# Interface mutations in a minibinder against a Bacillales DUF1871 protein

## The starting interface

The starting design is an 87-residue helical minibinder that lays helices 2 and 3 against a DUF1871 domain-containing protein from Bacillales. All structures and binding effects described here are computed, not measured.

Target sequence: MVNKFLKDNYKKTFTIVEEIINQWDPLDLLAIDCPCDEYEFEIRQVAAAALRIDNAEELVREITEILYKAFDEDFKKSKDCLEIANKITNRLIS

Starting binder sequence: SKQAALDTIAQARRPLAEGGPEADDDFMFLVDLYMMDLKEMGLSKPADDQATAYRREINDLMKDPTPANRARIDQLLDRLEAIVRAQ

The two are predicted to dock like this:
């Protein structure tokens, strides 16, 4: 039996993360009419991390790592990934 | 923990077999929790990369969950389980 309370929180978190990541559109995929679920895998990873990590500083680091690994290991865009991770974490905490 | 990850994989197989929009959503939720259980175990980079690759393949297959794709997902769960048991 799936924990309905935990799943409902996951879905709320997923929606917040989805809005921020899709607006960010780091690979310019949505801007060229790629499907709106292009970032779903990464959104799910971030939302799951948010369910497990209670410490805000640790959560920012984990999200930064997820986004960096997914979107630009060849370019040092760590400032952009860190900024987005902070934005996500602040939205989830508030 | 190792046991939590094994329990989560076992729980995920039931909604995968059941099918349908709600069951598939439950399945994906449980798989996402499982991946966090793995991260908590401190996997080596090659193991983490492999688990991530399996998880990404599961995500892609669930976009068109035919019986054949569900059978492949079940095999991918076996592979994820083997990673946990090797820890």
């Amino acid at each position: 039996m799936v924990n309905k309370f935990l799943k409902d929180n996951y879905k709320k978190t997923f929606t917040i993360v989805e809005e921020i990541i899709n607006q960010w559109d780091p690979l310019d995929l949505l801007a060229i009419d790629c499907p709106c679920d292009e970032y779903e895998f990464e959104i799910r990873q971030v939302a799951a991390a948010a369910l497990r990590i209670d410490n805000a500083e640790e959560l920012v680091r984990e999200i930064t790592e997820i986004l960096y690994k997914a979107f630009d290991e060849d370019f040092k865009k760590s400032k952009d990934c860190l900024e987005i991770a902070n934005k996500i974490t602040n939205r989830l905490i508030s | 923990s190792k046991q939590a990850a094994l329990d989560t994989i076992a729980q995920a197989r039931r909604p995968l077999a059941e099918g349908g929009p709600e069951a598939d959503d439950d399945f994906m939720f449980l798989v996402d929790l499982y991946m966090m259980d793995l991260k908590e175990m401190g996997l080596s980079k090659p193991a983490d990369d492999q688990a991530t690759a399996y998880r990404r393949e599961i995500n892609d297959l669930m976009k068109d969950p035919t019986p054949a794709n569900r059978a492949r997902i079940d095999q991918l769960l076996d592979r994820l389980e083997a990673i946990v048991r090797a820890q």

On helix 2, binder Phe29 sits among target Val2, Leu6, Lys7 and Tyr10, while binder Asp32 forms a hydrogen bond with target Tyr10 and a salt bridge with Arg44. Binder Met36 lies against target Ala48, Ala49 and Arg52, and acidic side chains along the helix pair with target Lys7, Lys11 and Arg52. On helix 3, binder Thr52, Arg55, Arg56 and Asn59 gather around target Phe41.

All mutations are in the binder. Each mutant is made from, and compared with, the best design so far, called the parent.

## Helix 2 and the basic face of the target

Given Asp25Glu, Met36Leu and Ala47Asp, the mutant is expected to roughly equal the parent in binding. Binder Glu25 preserves the salt bridges to target Lys7 and Lys11. Binder Leu36 still meets target Ala48 and Arg52, though no longer Ala49, and position 47 on helix 3 makes no lasting contact in either form. The conservative exchanges seem to retain the relevant chemistry, and the parent stays.

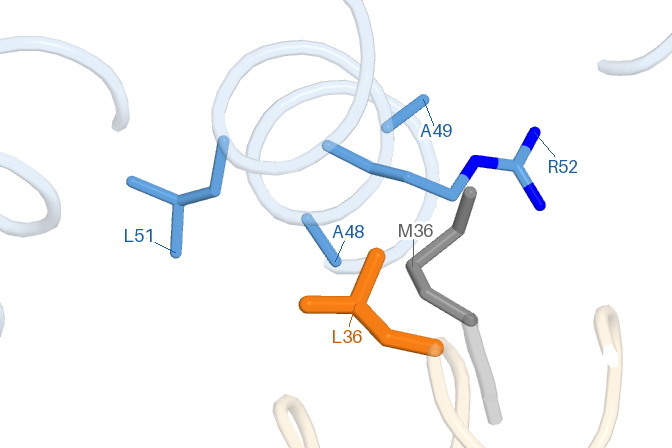
Met36Leu, with the old side chain in gray, the new one in orange, and target Ala48, Ala49, Leu51 and Arg52 in blue. In every panel, a dashed line is a polar contact in that particular model; only those that persist from model to model count as bonds in the text.

Once Phe29Glu, Asp32Tyr and Leu33Tyr are in the sequence, predicted affinity is far lower, and the mutant is discarded. It cannot be placed reliably on the target, so its contacts are unknown. Plausibly, a carboxylate suits the largely nonpolar surroundings of binder Phe29 poorly, and tyrosine cannot replace the salt bridge from binder Asp32 to target Arg44.

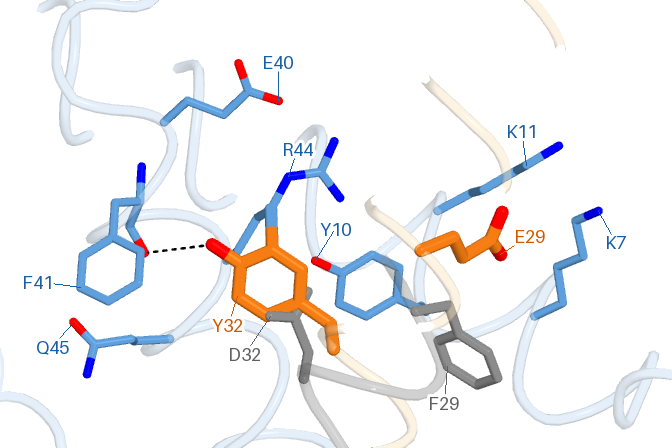
Phe29Glu and Asp32Tyr, shown with target residues including Lys7, Tyr10, Lys11 and Arg44.

## Helix 1 and the helix 3 contact with target Phe41

Adding Pro15Ala to the binder should make binding tighter, according to the prediction, and this mutant becomes the parent. Neither residue at this helix 1 position touches the target consistently, so contacts do not explain the gain. Alanine generally suits a helix better than proline and may steady the fold.

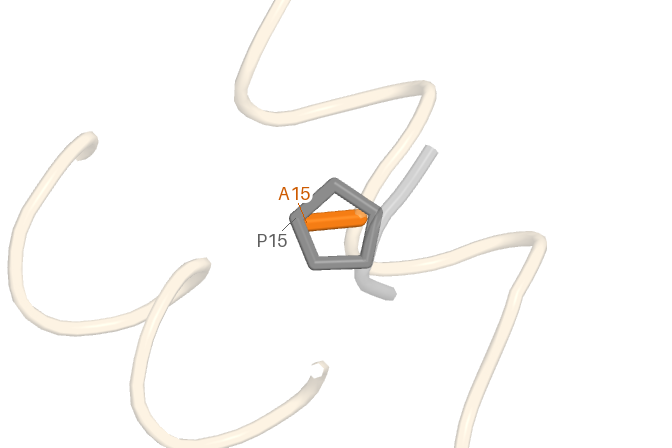
Pro15Ala, with no target residue near enough to draw.

The mutant carrying Tyr34Leu, Lys45Glu and Arg55Leu is computed to bind more strongly than the parent, and all three are carried forward. On helix 3, the changes remove positive charges near target Lys69 and Arg44, while binder Leu55 keeps contact with target Phe41. Binder position 34 stays out of contact. Elsewhere, binder Met35 now reaches target Phe41 and Gln45, and binder Asn59 hydrogen-bonds to target Arg44. Reduced repulsion may allow a closer fit, but no single mutation can be credited.

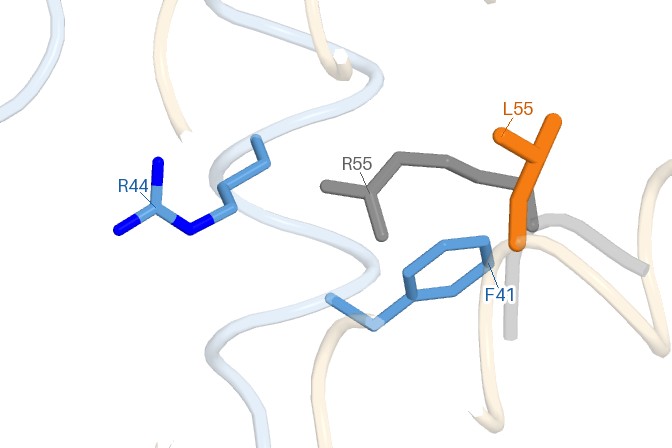
Arg55Leu beside target Phe41 and Arg44.

## The region around target Arg52, and binder helix 4

In terms of predicted binding, Met36Arg and Glu40Val leave the binder about on par with the parent, which is retained. Binder Arg36 rests against target Leu51 and Arg52, leaving Ala48 and Ala49, and binder Val40 touches target Arg52 without the former charge pairing. Binder Asp37 and Lys39 also lose salt bridges, but new packing by binder Met35 and Lys39 may compensate.

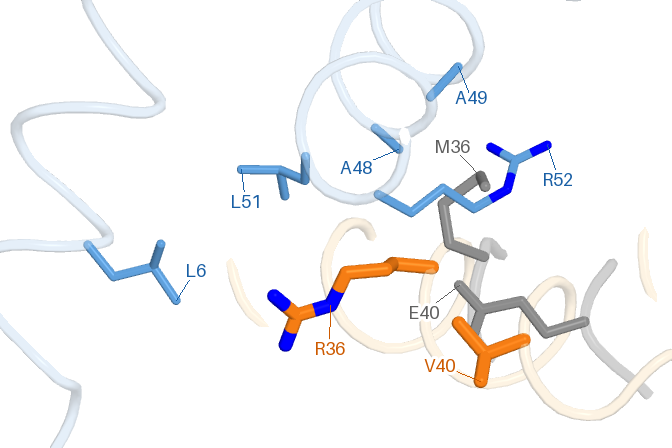
Met36Arg and Glu40Val with target Leu6, Ala48, Ala49, Leu51 and Arg52.

Asp78Thr leaves modelled binding essentially unchanged and is not adopted here. This helix 4 position has no persistent target contact with either side chain, which fits its indifference to losing a charge.

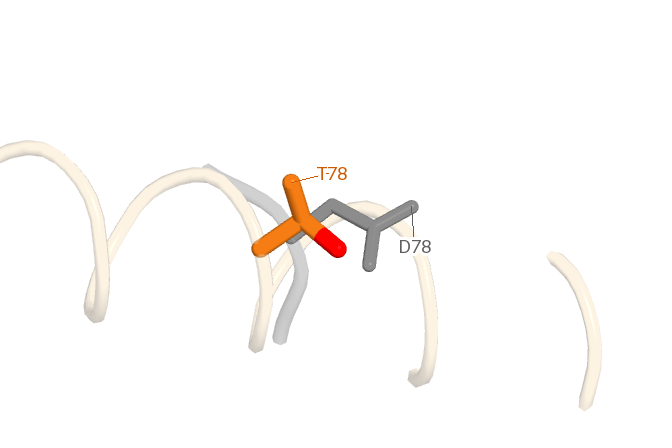
Asp78Thr, with no target residue within drawing distance.

## Contacts along helices 2 and 3

Given Asp32His and Lys63Arg, the mutant is expected to fall far short of the parent in binding and is dropped. Binder His32 still touches target Tyr10 and Arg44, but the hydrogen bond and salt bridge are gone. Binder Arg63 keeps the lysine's interactions with target Asp37 and adds a salt bridge to target Glu40. The missing carboxylate is therefore the likelier cause, although the mutations are not tested apart.

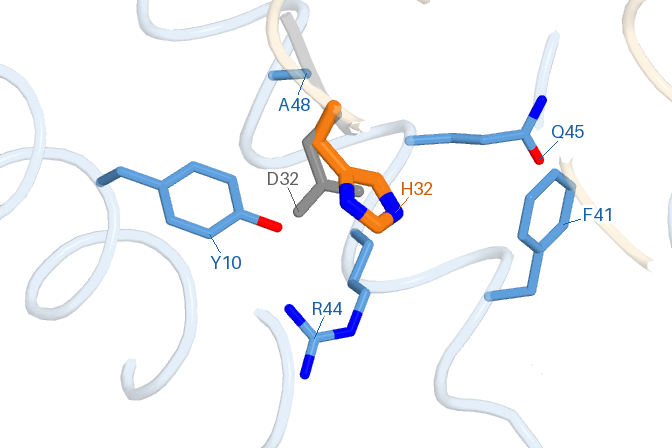
Asp32His among target Tyr10, Phe41, Arg44, Gln45 and Ala48.

Once Asp26Ile and Phe29Met are present, computed affinity is much lower, and neither is kept. Binder Ile26 gives up the contact with target Val2 and the salt bridge to Lys7. Binder Met29 retains most of the ring's neighbors but misses target Leu51, which the parent reaches. The salt bridges of binder Asp25 and the hydrogen bond of binder Asn59 also disappear, suggesting a wider loosening.

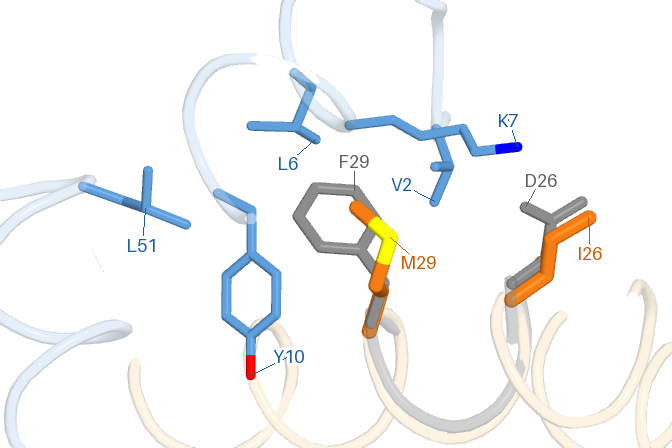
Phe29Met and Asp26Ile with target Val2, Leu6, Lys7, Tyr10 and Leu51.

Adding Glu22Asp, Met36Phe and Glu40Phe is predicted to make binding weaker, so the parent stands. Binder Phe36 keeps the methionine's contacts and extends to target Ile53. However, binder Phe40 loses the salt bridge to target Arg52 and only grazes Glu62, and binder Asp22 loses a faint contact with target Lys7. The added aromatic surface apparently fails to repay these losses.

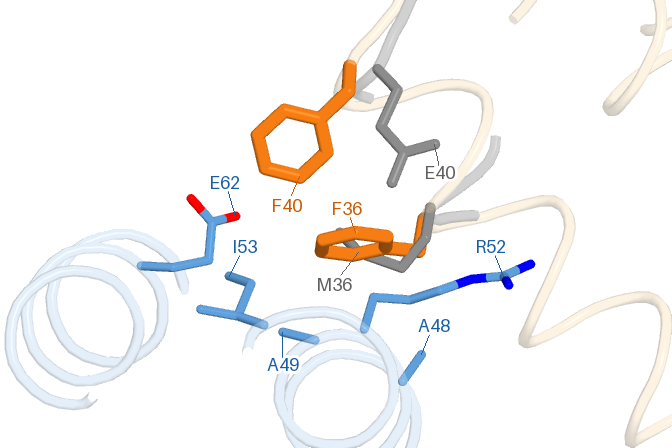
Met36Phe and Glu40Phe with target Ala48, Ala49, Arg52, Ile53 and Glu62.

## Helix 3 and its adjoining loop

The Asp64Asn mutant is modelled to bind about as strongly as the parent and is not taken forward. Neither the acid nor the similarly sized amide at this loop position engages the target steadily.

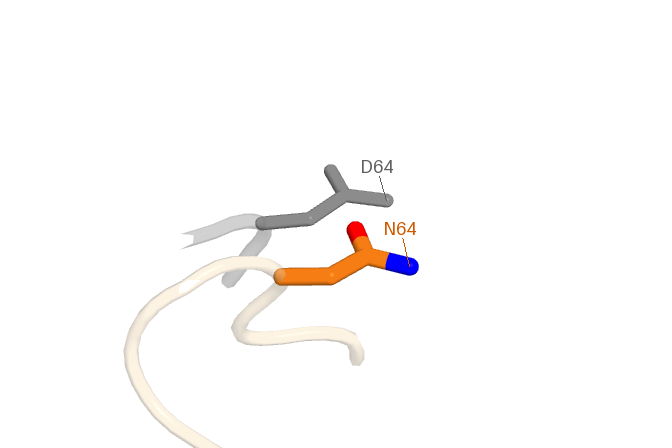
Asp64Asn, with no target residue close enough to appear.

For target binding, Asp48Ser, Leu55Lys and Asn59Leu are expected to put the binder roughly level with the parent, which remains in place. Binder Ser48 loses a marginal contact with target Lys69, and binder Lys55 still leans on target Phe41, presumably through its aliphatic stem. Binder Leu59 touches target Glu40 and Phe41 but cannot hydrogen-bond to Arg44. In this combination, neither that bond nor an uncharged binder residue 55 appears essential.

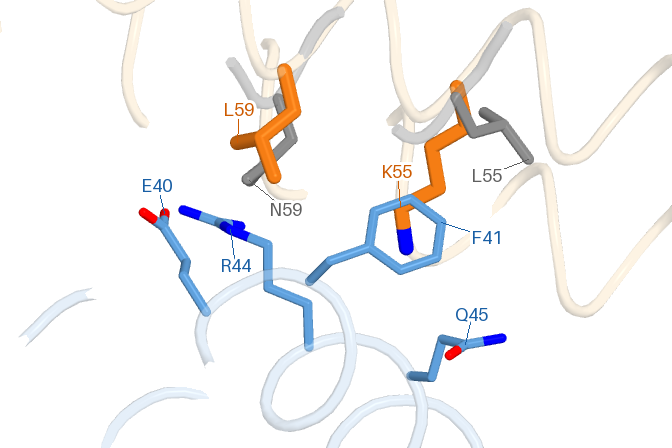
Asn59Leu and Leu55Lys with target Glu40, Phe41, Arg44 and Gln45.

## Charged and nonpolar positions of helix 2

Asp37Met with Asp78Thr strengthens predicted binding, and both enter the parent. Since Asp78Thr alone makes little difference on the same background, Asp37Met is probably responsible. Binder Met37 loses the salt bridge to target Arg52 and makes no stable contact of its own, so the benefit looks indirect. Binder Met35 gains target Arg44 and Ala48, while binder Met36 shifts from target Ala48 and Ala49 to Leu51.

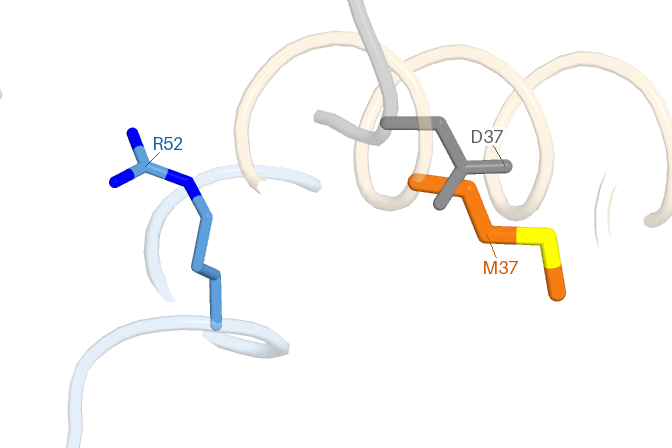
Asp37Met near target Arg52.

Given Asp25Gly and Met36Asp, the mutant is expected to bind less well than the parent and is set aside. Binder Gly25 only brushes target Lys7, forfeiting the salt bridges to Lys7 and Lys11. Binder Asp36 pairs with target Arg52 but leaves Leu51. That new pairing may be outweighed by the lost interactions, or by the low helix propensity of glycine.

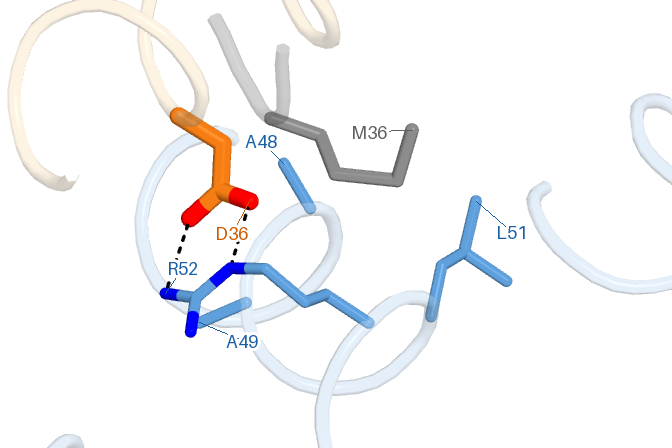
Met36Asp with target Ala48, Ala49, Leu51 and Arg52.

Once Gln11Ile, Leu30Phe and Asp32Phe are introduced, modelled affinity is lower, and the parent is kept. Binder Ile11 loses a slight contact with target Met1, and binder Phe30 meets target Val2 as leucine does. Binder Phe32 spreads over target Tyr10, Ala47, Ala48 and Leu51 but lacks the polar bonds to Tyr10 and Arg44. Broader nonpolar contact seems an inadequate substitute.

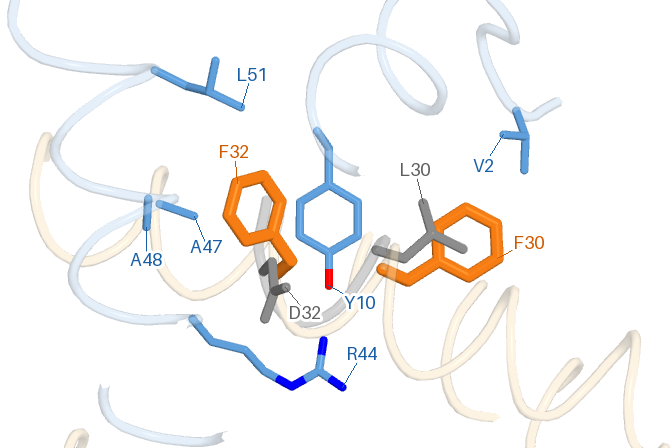
Asp32Phe and Leu30Phe with target Val2, Tyr10, Arg44, Ala47, Ala48 and Leu51.

Adding Asp25Gln and Asp32Trp is expected to weaken binding, and neither is adopted. Binder Trp32 covers target Leu6, Tyr10, Arg44, Ala47, Ala48 and Leu51 and hydrogen-bonds to the Arg44 backbone, but loses the aspartate's polar bonds. Binder Gln25 disengages from target Lys7 and Lys11. Removing these acids from opposite a basic surface probably costs more than the large ring returns.

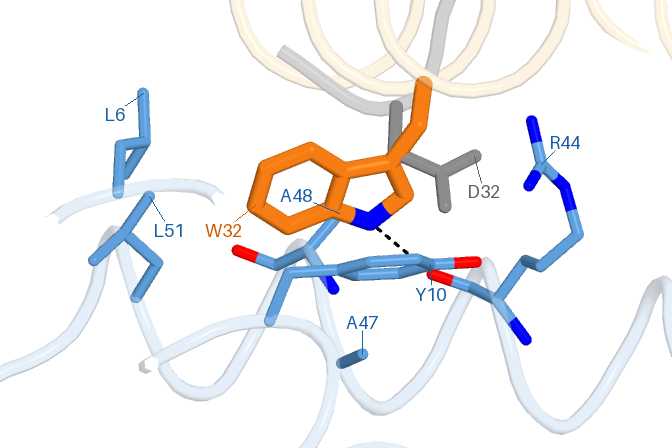
Asp32Trp with target Leu6, Tyr10, Arg44, Ala47, Ala48 and Leu51.

The mutant with Leu33Phe, Met35Val and Lys39Asp is computed to bind far less strongly than the parent and is discarded. Binder Met35 spans target Phe41, Arg44, Gln45 and Ala48, whereas valine reaches only Ala48. Binder Phe33 and Asp39 preserve the contacts with target Leu6 and Arg52, respectively. This points to the short, β-branched valine, though its effect is not isolated.

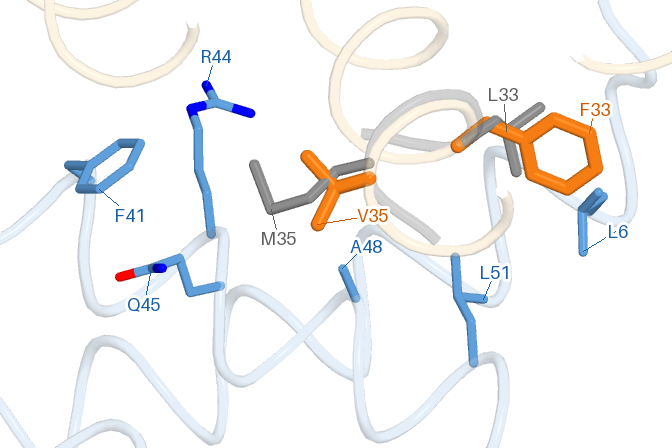
Met35Val and Leu33Phe with target Leu6, Phe41, Arg44, Gln45, Ala48 and Leu51.

Asp25Glu alone leaves predicted binding about the same, and the parent is retained. Binder Glu25 keeps the salt bridges to target Lys7 and Lys11 and also rests against Lys7, while binder Met35 loses touch with target Arg44. As in the first mutant, charge seems to matter more here than length.

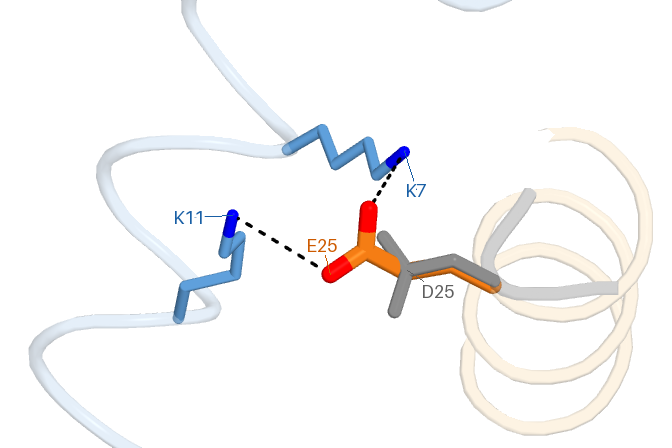
Asp25Glu beside target Lys7 and Lys11.

## The interface as a whole

The best design overall carries Pro15Ala, Tyr34Leu, Asp37Met, Lys45Glu, Arg55Leu and Asp78Thr. It is predicted to bind far better than the starting design, with a confidently modelled interface. Of the new residues, only Leu55 contacts the target steadily.

Final binder sequence: SKQAALDTIAQARRALAEGGPEADDDFMFLVDLLMMMLKEMGLSEPADDQATAYLREINDLMKDPTPANRARIDQLLTRLEAIVRAQ

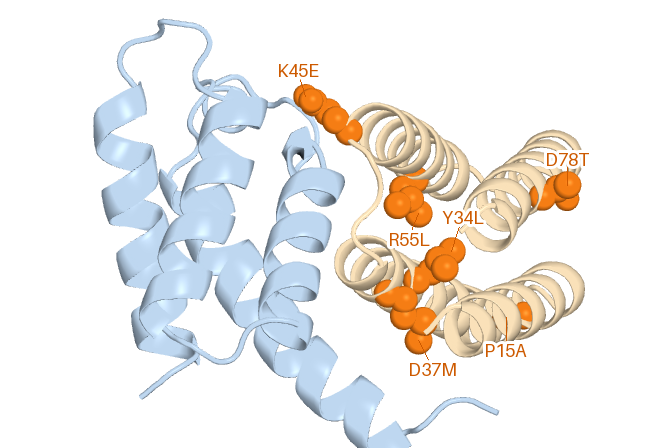
The final complex, with the target in pale blue, the binder in pale orange and side chains that differ from the start as orange spheres.

The predictions favor a helix 2 that combines acidic and nonpolar side chains. Binder Asp32, facing target Tyr10 and Arg44, has the most consistent support: every mutant replacing it fares worse, although each carries other mutations. The results also favor aspartate or glutamate at binder position 25 for target Lys7 and Lys11. More tentatively, they favor binder Asp26 for target Lys7, aromatic binder Phe29 against target Val2, Leu6 and Tyr10, and a long, flexible binder Met35 reaching from target Phe41 to Ala48.

On helix 3, binder positions 52, 55, 56 and 59 should offer side-chain surface to target Phe41, with some latitude at 55 and 59. Near target Arg52, methionine is preferred to aspartate at binder position 37. Binder position 36 accommodates methionine, leucine or arginine in the combinations tried, whereas phenylalanine and aspartate there appear only in mutants predicted to bind more weakly.

The predictions argue against trading the acids at binder positions 25, 26 and 32 for uncharged side chains, replacing the ring at 29 or shortening the side chain at 35, even when a mutant makes new contacts. They do support exploring positions outside direct contact, where most of the retained mutations lie.